# Nanobody design against a RinA family phage transcriptional regulator

Target, the RinA family phage transcriptional regulator from Leuconostoc fallax: MADKIDAVLRDYFTGALDLKIIQRKRELDSVGSTDENVGGGRAQNKHTRPLDDMLIRYESDYELQALFRQRRIMKEWLSSGVCDKETNEILKLHYGKKYTWDKISNELFIGRNTAIRKRNWFKRVLAVQM

Starting nanobody, numbered sequentially along the chain: QVQLQESGGGLVQAGGSLRLSCAASGGTISSRAMGWFRQAPGKEREFVAASFRSGGFTYYADSVRGRFTISRDNAKNTVYLEMNSLKPEDTAVYYCAASRPDNQGLGDPRDVGFWGQGTQVTVSS

Folding the sequences together gives this model.
Amino acid sequence: MADKIDAVLRDYFTGALDLKIIQRKRELDSVGSTDENVGGGRAQNKHTRPLDDMLIRYESDYELQALFRQRRIMKEWLSSGVCDKETNEILKLHYGKKYTWDKISNELFIGRNTAIRKRNWFKRVLAVQM
Amino acid sequence: QVQLQESGGGLVQAGGSLRLSCAASGGTISSRAMGWFRQAPGKEREFVAASFRSGGFTYYADSVRGRFTISRDNAKNTVYLEMNSLKPEDTAVYYCAASRPDNQGLGDPRDVGFWGQGTQVTVSS
């Protein structure tokens, strides 16, 4: 759906994507909490370190891995030179600051149809990567 | 001002393969998005494939994805389009395109900075 890419772009440029990652990690940290006080009666000879357990929980969680993939793709395509400076500013203003196309046109001194075409091109490119 | 020269077009039977080349002069391709467009008789020029200036970043029109491969050789200042499993619908003049450095968009012909002269590809049924 077209809204799926718009949602990821909005999450990225508003900072919501990082917050979703933080929140999911916190949820997984809660699930990983075991009742350490009752473990003495169970035959647990497996050496488990808190960091290793945390990484295993994160690596096995589909939702967290999907969020990581989204962030990685956004960073790669935005820092790779594929997204030229003007297009990057269009995306920041449109998704991050929710400017109208008229305001973006005035702010960046470009035609509004040109700004829309550059945003739409980048959306099509990103959709294939996700 | 970069100048682009295509080569490698020709007549091929359906199911066959061709490799197009686009040699650039007067400027390097390493800092540009490079791409291919095509124009069939009576139709508008349409996007085919793009290679962005950073390695590994490519994009294809739906009609050619999986059959065509764009690549570049920055040392030879040349872009390639490998076309496999060709169909009669692929018959067109193929144009090499280069972006301006300030615009990496190649999705619309109006955003292309520089064009080659074109090479004919004809796929017989």
């Amino acid at each position: 759906m077209a809204d799926k890419i718009d949602a990821v772009l909005r999450d990225y440029f508003t900072g919501a994507l990082d917050l979703k990652i933080i929140q999911r990690k916190r949820e997984l940290d809660s699930v990983g909490s075991t009742d350490e006080n009752v473990g003495g009666g169970r035959a647990q000879n497996k050496h488990t370190r808190p960091l290793d357990d945390m990484l295993i929980r994160y690596e096995s969680d589909y939702e967290l891995q999907a969020l990581f993939r989204q962030r990685r793709i956004m960073k790669e395509w935005l820092s790779s030179g594929v997204c030229d400076k003007e297009t990057n500013e269009i995306l920041k203003l449109h998704y991050g600051k929710k400017y109208t196309w008229d305001k973006i046109s005035n702010e960046l001194f470009i035609g509004r149809n040109t700004a829309i075409r550059k945003r739409n091109w980048f959306k099509r490119v990103l959709a294939v990567q996700m | 001002q970069v100048q682009l020269q295509e080569s490698g077009g020709g007549l091929v039977q359906a199911g066959g393969s061709l490799r197009l080349s686009c040699a650039a002069s007067g400027g390097t391709i390493s800092s540009r998005a490079m791409g291919w467009f095509r124009q069939a008789p009576g139709k508008e020029r349409e996007f085919v494939a793009a290679s962005f200036r950073s390695g590994g970043f490519t994009y294809y029109a739906d009609s050619v994805r999986g059959r065509f491969t764009i690549s570049r050789d920055n040392a030879k200042n040349t872009v390639y389009l490998e076309m496999n499993s060709l169909k009669p619908e692929d018959t067109a003049v193929y144009y090499c395109a280069a972006s301006r450095p300030d615009n990496q968009g190649l999705g619309d012909p109006r955003d292309v900075g520089f064009w080659g002269q074109g090479t004919q590809v004809t796929v017989s049924s």

All structures and effects on binding reported here came from computation, not experiment.

## G107R

Here G107R sharply lowered predicted binding. In the starting design, G107 of CDR3 only grazed target W121, and the mutant could not be placed reliably on the target. A long, charged side chain may not have fitted where glycine had none. The starting design remained the parent sequence.

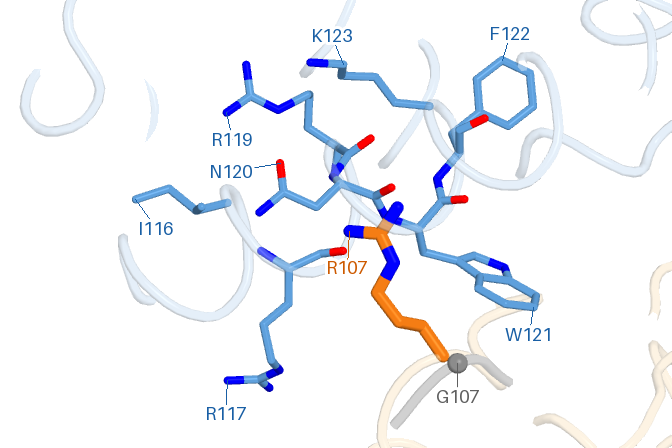
G107R overlaid on the parent's pose near target R117, N120 and W121, with the old side chain gray, the new one orange and target residues blue. Dashes in these pictures mark polar contacts in a single prediction; the text follows the consensus of the predictions, so the two can differ.

## Q104G/P109V

Q104G/P109V likely favored complex formation, according to the prediction. In CDR3, the backbone of Q104 had hydrogen-bonded to target D84, whereas G104 only brushed target G81, V82 and D84. Position 109 made no lasting contact as either residue, and binder F52 lost its packing on target V125. These contacts did not explain the gain, though both mutations could have given the loop more freedom. The mutant became the parent sequence.

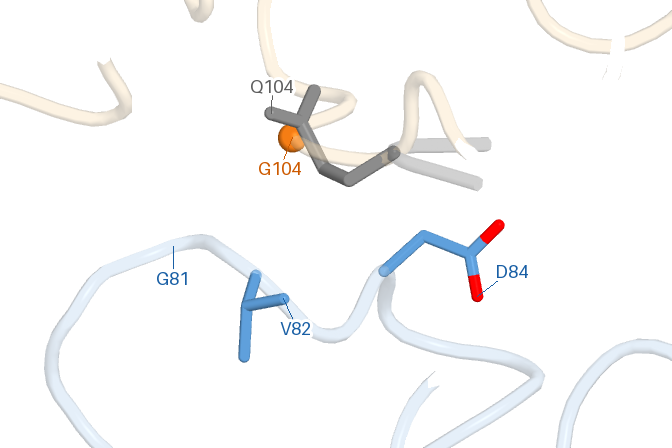
Q104G beside target G81, V82 and D84.

## G105Q

With G105Q, predicted binding came out stronger than for the parent sequence. G105 in CDR3 had hardly reached target V82. Glutamine hydrogen-bonded to target T87 and the backbone of D84, and packed against K118 and W121. Its length and polar tip apparently let it bridge a target loop and the neighboring helices. G105Q was carried forward.

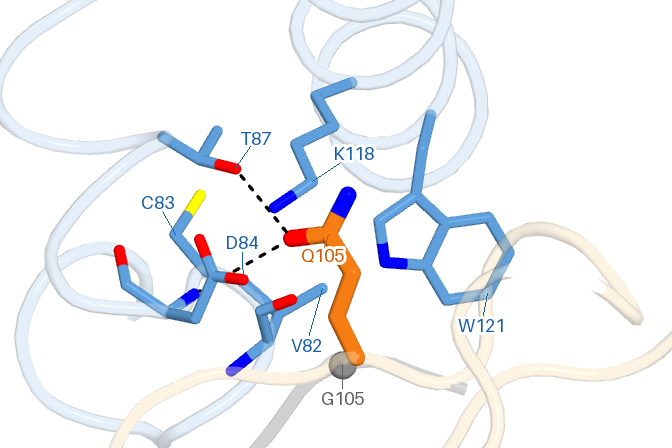
G105Q among target D84, T87, K118 and W121.

## G104Q

G104Q was a large loss for predicted binding. In the current parent, the G104 backbone hydrogen-bonded to target D84, and the restored glutamine packed on target V82 instead. Binder F52, S54 and F57 gained contacts, but these did not compensate. With Q105 next door, the loop probably needed glycine's small size or backbone flexibility, and G104 was kept.

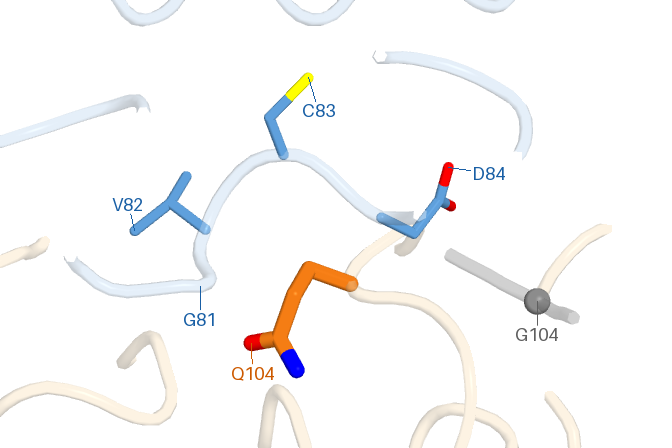
G104Q near target V82 and D84, with the parent overlaid on the mutant's pose.

## R110K

R110K was evaluated next, and this binder was predicted to bind far more weakly than the parent sequence. R110 in CDR3 packed against target R117 despite their like charges, while the lysine mutant had no dependable pose. Arginines can stack through their flat guanidinium groups, which may be why keeping the charge alone was not enough. R110 stayed.

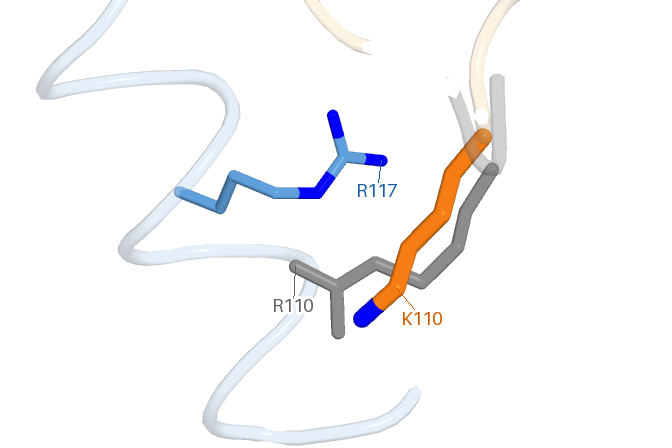
R110K next to target R117.

## Y59W/G107V

Here Y59W/G107V greatly reduced modelled binding. Y59 in CDR2 had lain against target W121, R124, V125 and V128, and the backbone of binder G107 had hydrogen-bonded to target R124. The mutant's position on the target was uncertain. Both mutations added bulk around the same helix, so either could have crowded it. Neither was kept.

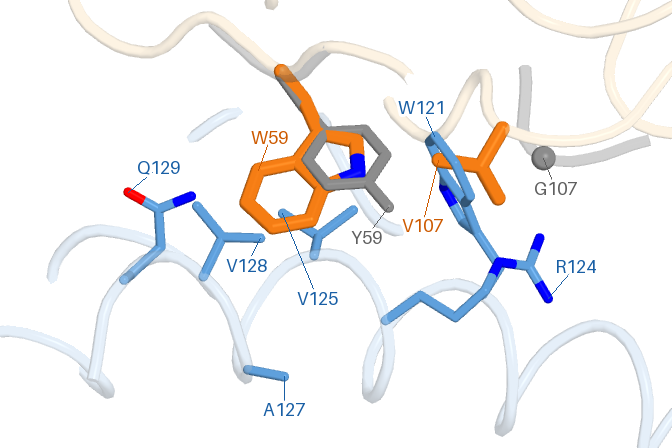
Y59W/G107V overlaid on the parent's pose, by target W121, R124, V125 and V128.

## F52Y/L106R/D108E

F52Y/L106R/D108E likely disfavored complex formation, by a wide predicted margin. F52 in CDR2 had packed on target W77, G81, V82 and W121. In CDR3, L106 had grazed target W121 and D108 had rested against target R117. No trustworthy pose emerged for the mutant. A hydroxyl in the nonpolar site around F52 could have been costly, but so could the new charge at 106 or the longer acid at 108. The parent was unchanged.

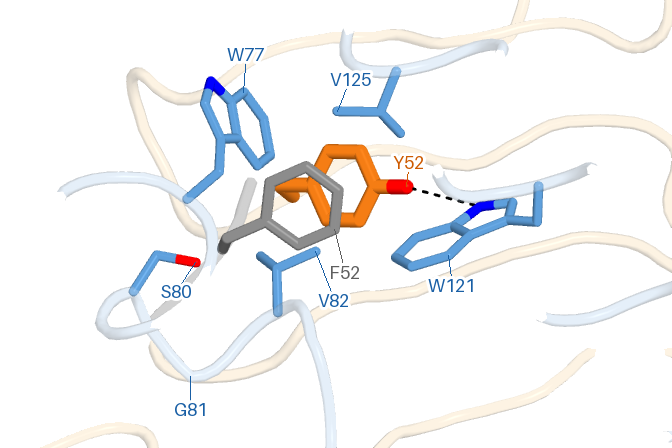
F52Y among target W77, G81, V82 and W121.

## S54G/Y59W/G107D

With S54G/Y59W/G107D, computed binding came out much weaker than for the parent sequence. S54 in CDR2 had no consistent target contact at this stage, whereas binder Y59 and G107 both engaged target R124. Aspartate might seem a good partner for that arginine, yet the mutant had no reliable pose. It again combined tryptophan at 59 with a side chain at 107, so their effects could not be separated. It was dropped.

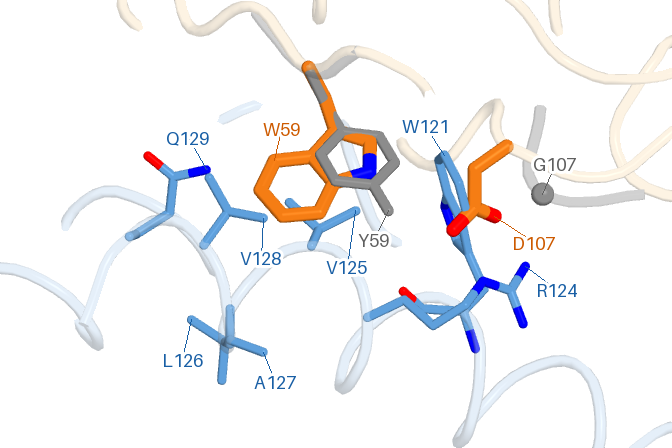
Y59W and G107D overlaid on the parent's pose, near target W121, R124, V125 and V128.

## F57I

F57I was a heavy loss for predicted binding. The CDR2 ring of F57 had packed on target E76, W77 and S80, and with isoleucine the binder could not be docked with confidence. Hydrophobicity alone seemed insufficient, perhaps because a branched side chain could not offer the same flat face. F57 was retained.

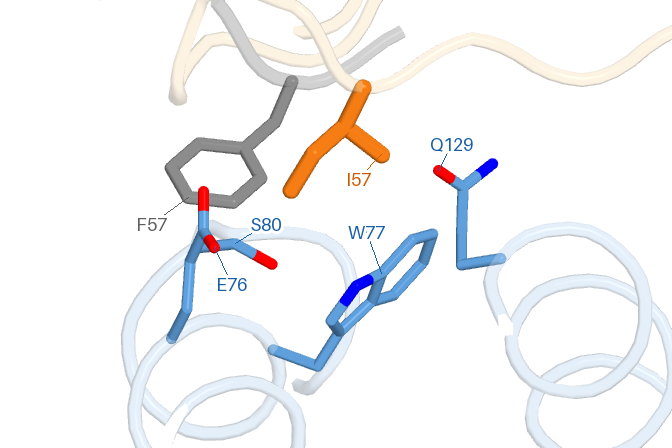
F57I beside target E76, W77 and S80.

## F57K

F57K, evaluated on the same parent, was predicted to bind much more weakly. Lysine still packed on target E76, W77 and S80, and it added a salt bridge to E76. An exposed ion pair often contributes little, and this one apparently could not replace the aromatic surface. Like isoleucine, lysine pointed to a need for the ring, and it was not kept.

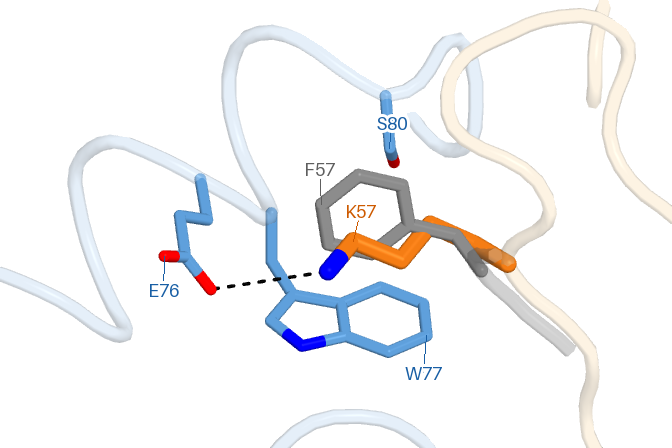
F57K with target E76, W77 and S80.

## Y59I/L106M/R110Y

Here Y59I/L106M/R110Y lowered predicted binding steeply. The mutations removed the binder's tyrosine ring from the target helix spanning W121 to V128, changed the leucine at the edge of target W121, and replaced the arginine lying on target R117. The resulting pose was too uncertain to interpret. The R110K result made position 110 a suspect, but any of the three could have contributed. The parent sequence stood.

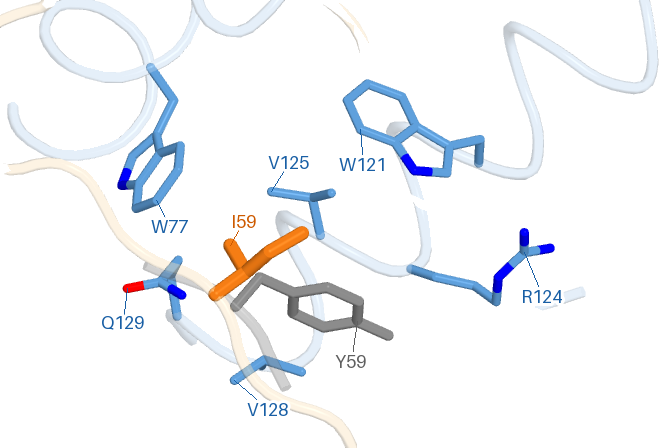
Y59I facing target W121, R124, V125 and V128.

## S31D/G55P/D102G

S31D/G55P/D102G likely favored complex formation in the model. Positions 31 in CDR1 and 55 in CDR2 had no stable target contact before or after. D102 in CDR3 had skimmed target D84 and K85, and G102 skimmed only D84. The new contacts lay elsewhere: binder F52 packed on target V125, S54 hydrogen-bonded to the target S80 backbone, and Y59 hydrogen-bonded to target R124.

Proline may have stiffened CDR2, or removing the acid near target D84 may have eased repulsion, but no mutation was tested alone. All three entered the parent sequence.

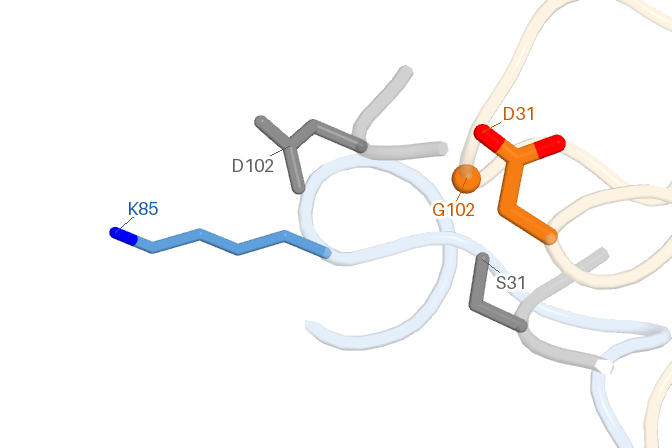
D102G and S31D, with target K85 shown.

## S54L

With S54L, predicted binding came out about equal to that of the parent sequence. S54 in CDR2 had hydrogen-bonded to the backbone of target S79 and S80. Leucine instead packed on target G81 and V82 and made a backbone hydrogen bond with G81. Other contacts shifted, with binder F57 trading target S80 for V82 and Y59 losing its hydrogen bond to target R124. Nonpolar packing seemed to offset the lost polar contacts, and S54 stayed in the parent.

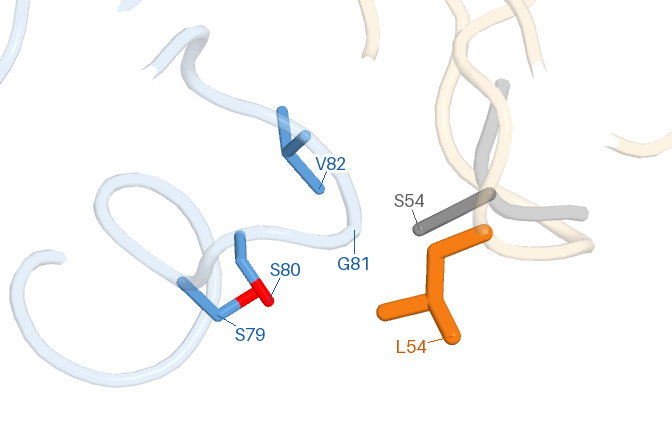
S54L along target S79, S80, G81 and V82.

## R110F

R110F was a major loss for computed binding. Phenylalanine hardly met target R117, where arginine had packed against it. Binder D108 gained a salt bridge to R117, but F52 lost its packing on target V125 and R53 lost contacts with target S80 and G81. Neither a ring alone nor lysine's charge alone had replaced R110, suggesting that its reach and flat, polar tip both mattered. The mutation was discarded.

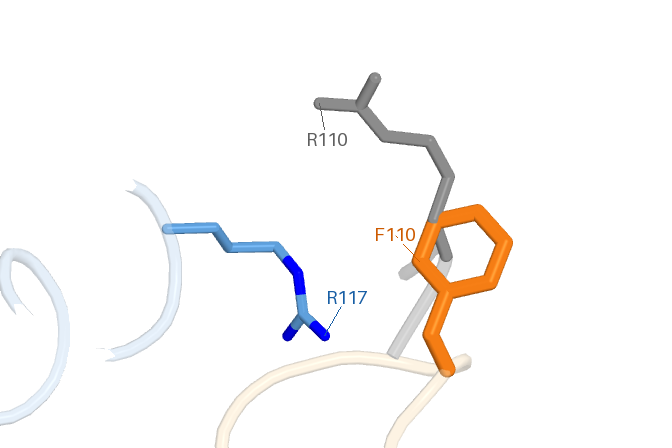
R110F near target R117.

## F52H/D108Y

F52H/D108Y was evaluated, and this binder was expected to bind far more weakly than the parent sequence. F52 had packed on target W77, G81, V82, W121 and V125, and binder D108 on target R117. No credible pose was obtained. As with F52Y, a more polar ring may have suited the hydrophobic site poorly. However, position 108 changed in both mutants and could equally have been responsible. Both parent residues were kept.

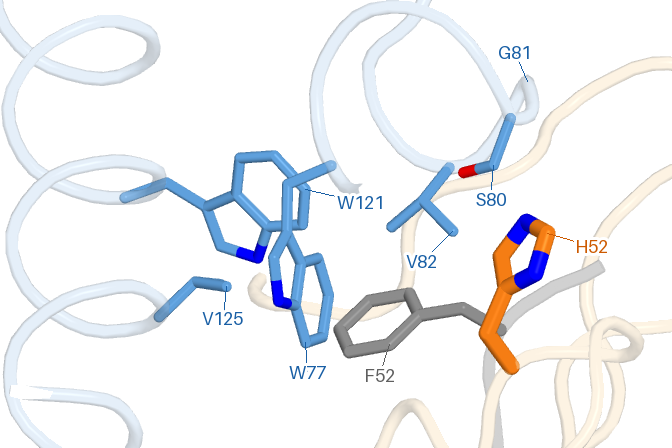
F52H surrounded by target W77, V82, W121 and V125.

## R53L/Q105Y

Here R53L/Q105Y substantially lowered predicted binding. R53 in CDR2 had packed on target G81 and made a backbone hydrogen bond with S80, while leucine only grazed S80. Q105 by now packed just on target K118, and tyrosine added W121. Binder D108 gained a salt bridge to target R117, but Y59 and G107 lost their hydrogen bonds to target R124, and G104 lost its bond to target W121. Either mutation could have unsettled the loops, and neither was carried forward.

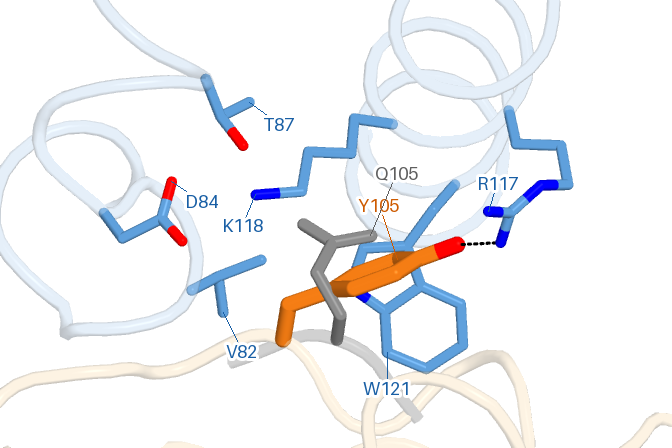
Q105Y near target T87, K118 and W121.

## Y59H/G107H/R110G

Y59H/G107H/R110G likely disfavored complex formation, and the predicted drop was large. It altered both binder residues that hydrogen-bonded to target R124, Y59 and G107, and removed the side chain that packed on target R117. The mutant had no well-defined pose. Single mutations at 107 and 110 had already fared badly, so the result said little about histidine at 59. The parent was retained.

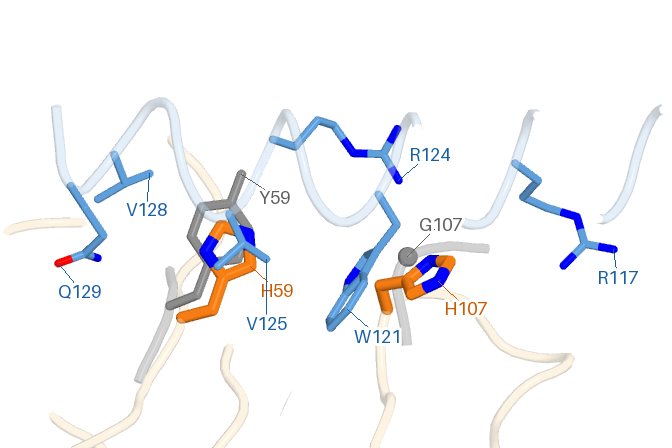
Y59H and G107H near target W121, R124 and V128.

## L106M

With L106M, modelled binding came out far weaker than for the parent sequence. Both side chains made only slight contact with target W121. However, binder Y59 and G107 lost their hydrogen bonds to target R124, and D108 no longer packed on target R117. Leucine may have helped hold CDR3 in shape, a role its direct contacts would not reveal. L106 was kept.

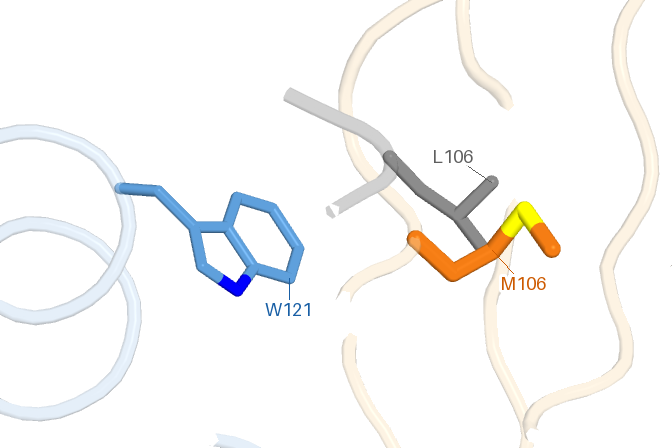
L106M beside target W121.

## Final design and the target's preferences

The best design carried S31D/G55P/D102G/Q104G/G105Q/P109V. It had a confidently modelled interface and was predicted to bind far more strongly than the starting nanobody.

Final sequence: QVQLQESGGGLVQAGGSLRLSCAASGGTISDRAMGWFRQAPGKEREFVAASFRSPGFTYYADSVRGRFTISRDNAKNTVYLEMNSLKPEDTAVYYCAASRPGNGQLGDVRDVGFWGQGTQVTVSS

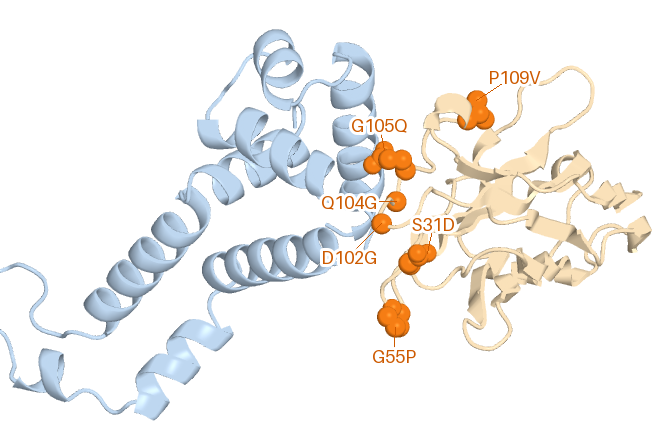
The final complex, with the target pale blue, the binder pale orange and side chains that differ from the start as orange spheres.

The predictions favored aromatic binder residues over the target's W77, V82, W121, V125 and V128. CDR2 supplied F52, F57 and Y59, supported by framework F47 on target W121 and R65 on target V128. The case for a ring was clearest at 57, since positions 52 and 59 changed only in combinations. Binder R53 and S54 held the target loop around S80, and position 54 accepted either serine or leucine.

In CDR3, the predictions favored glycine at 104 and 107, whose backbones hydrogen-bonded to target W121 and R124. They also favored glutamine at 105 against target K118, and leucine at 106. Binder N103 hydrogen-bonded to target D84, while target R117 was met by packing from D108 and R110 and a salt bridge from D111.

The changes to avoid, by these predictions, were adding side chains at the binder's glycines 104 and 107, trading the F57 ring for an aliphatic group or a salt bridge, and replacing R110 just because it lay near a like charge. Even conservative swaps such as R110K and L106M carried large predicted costs.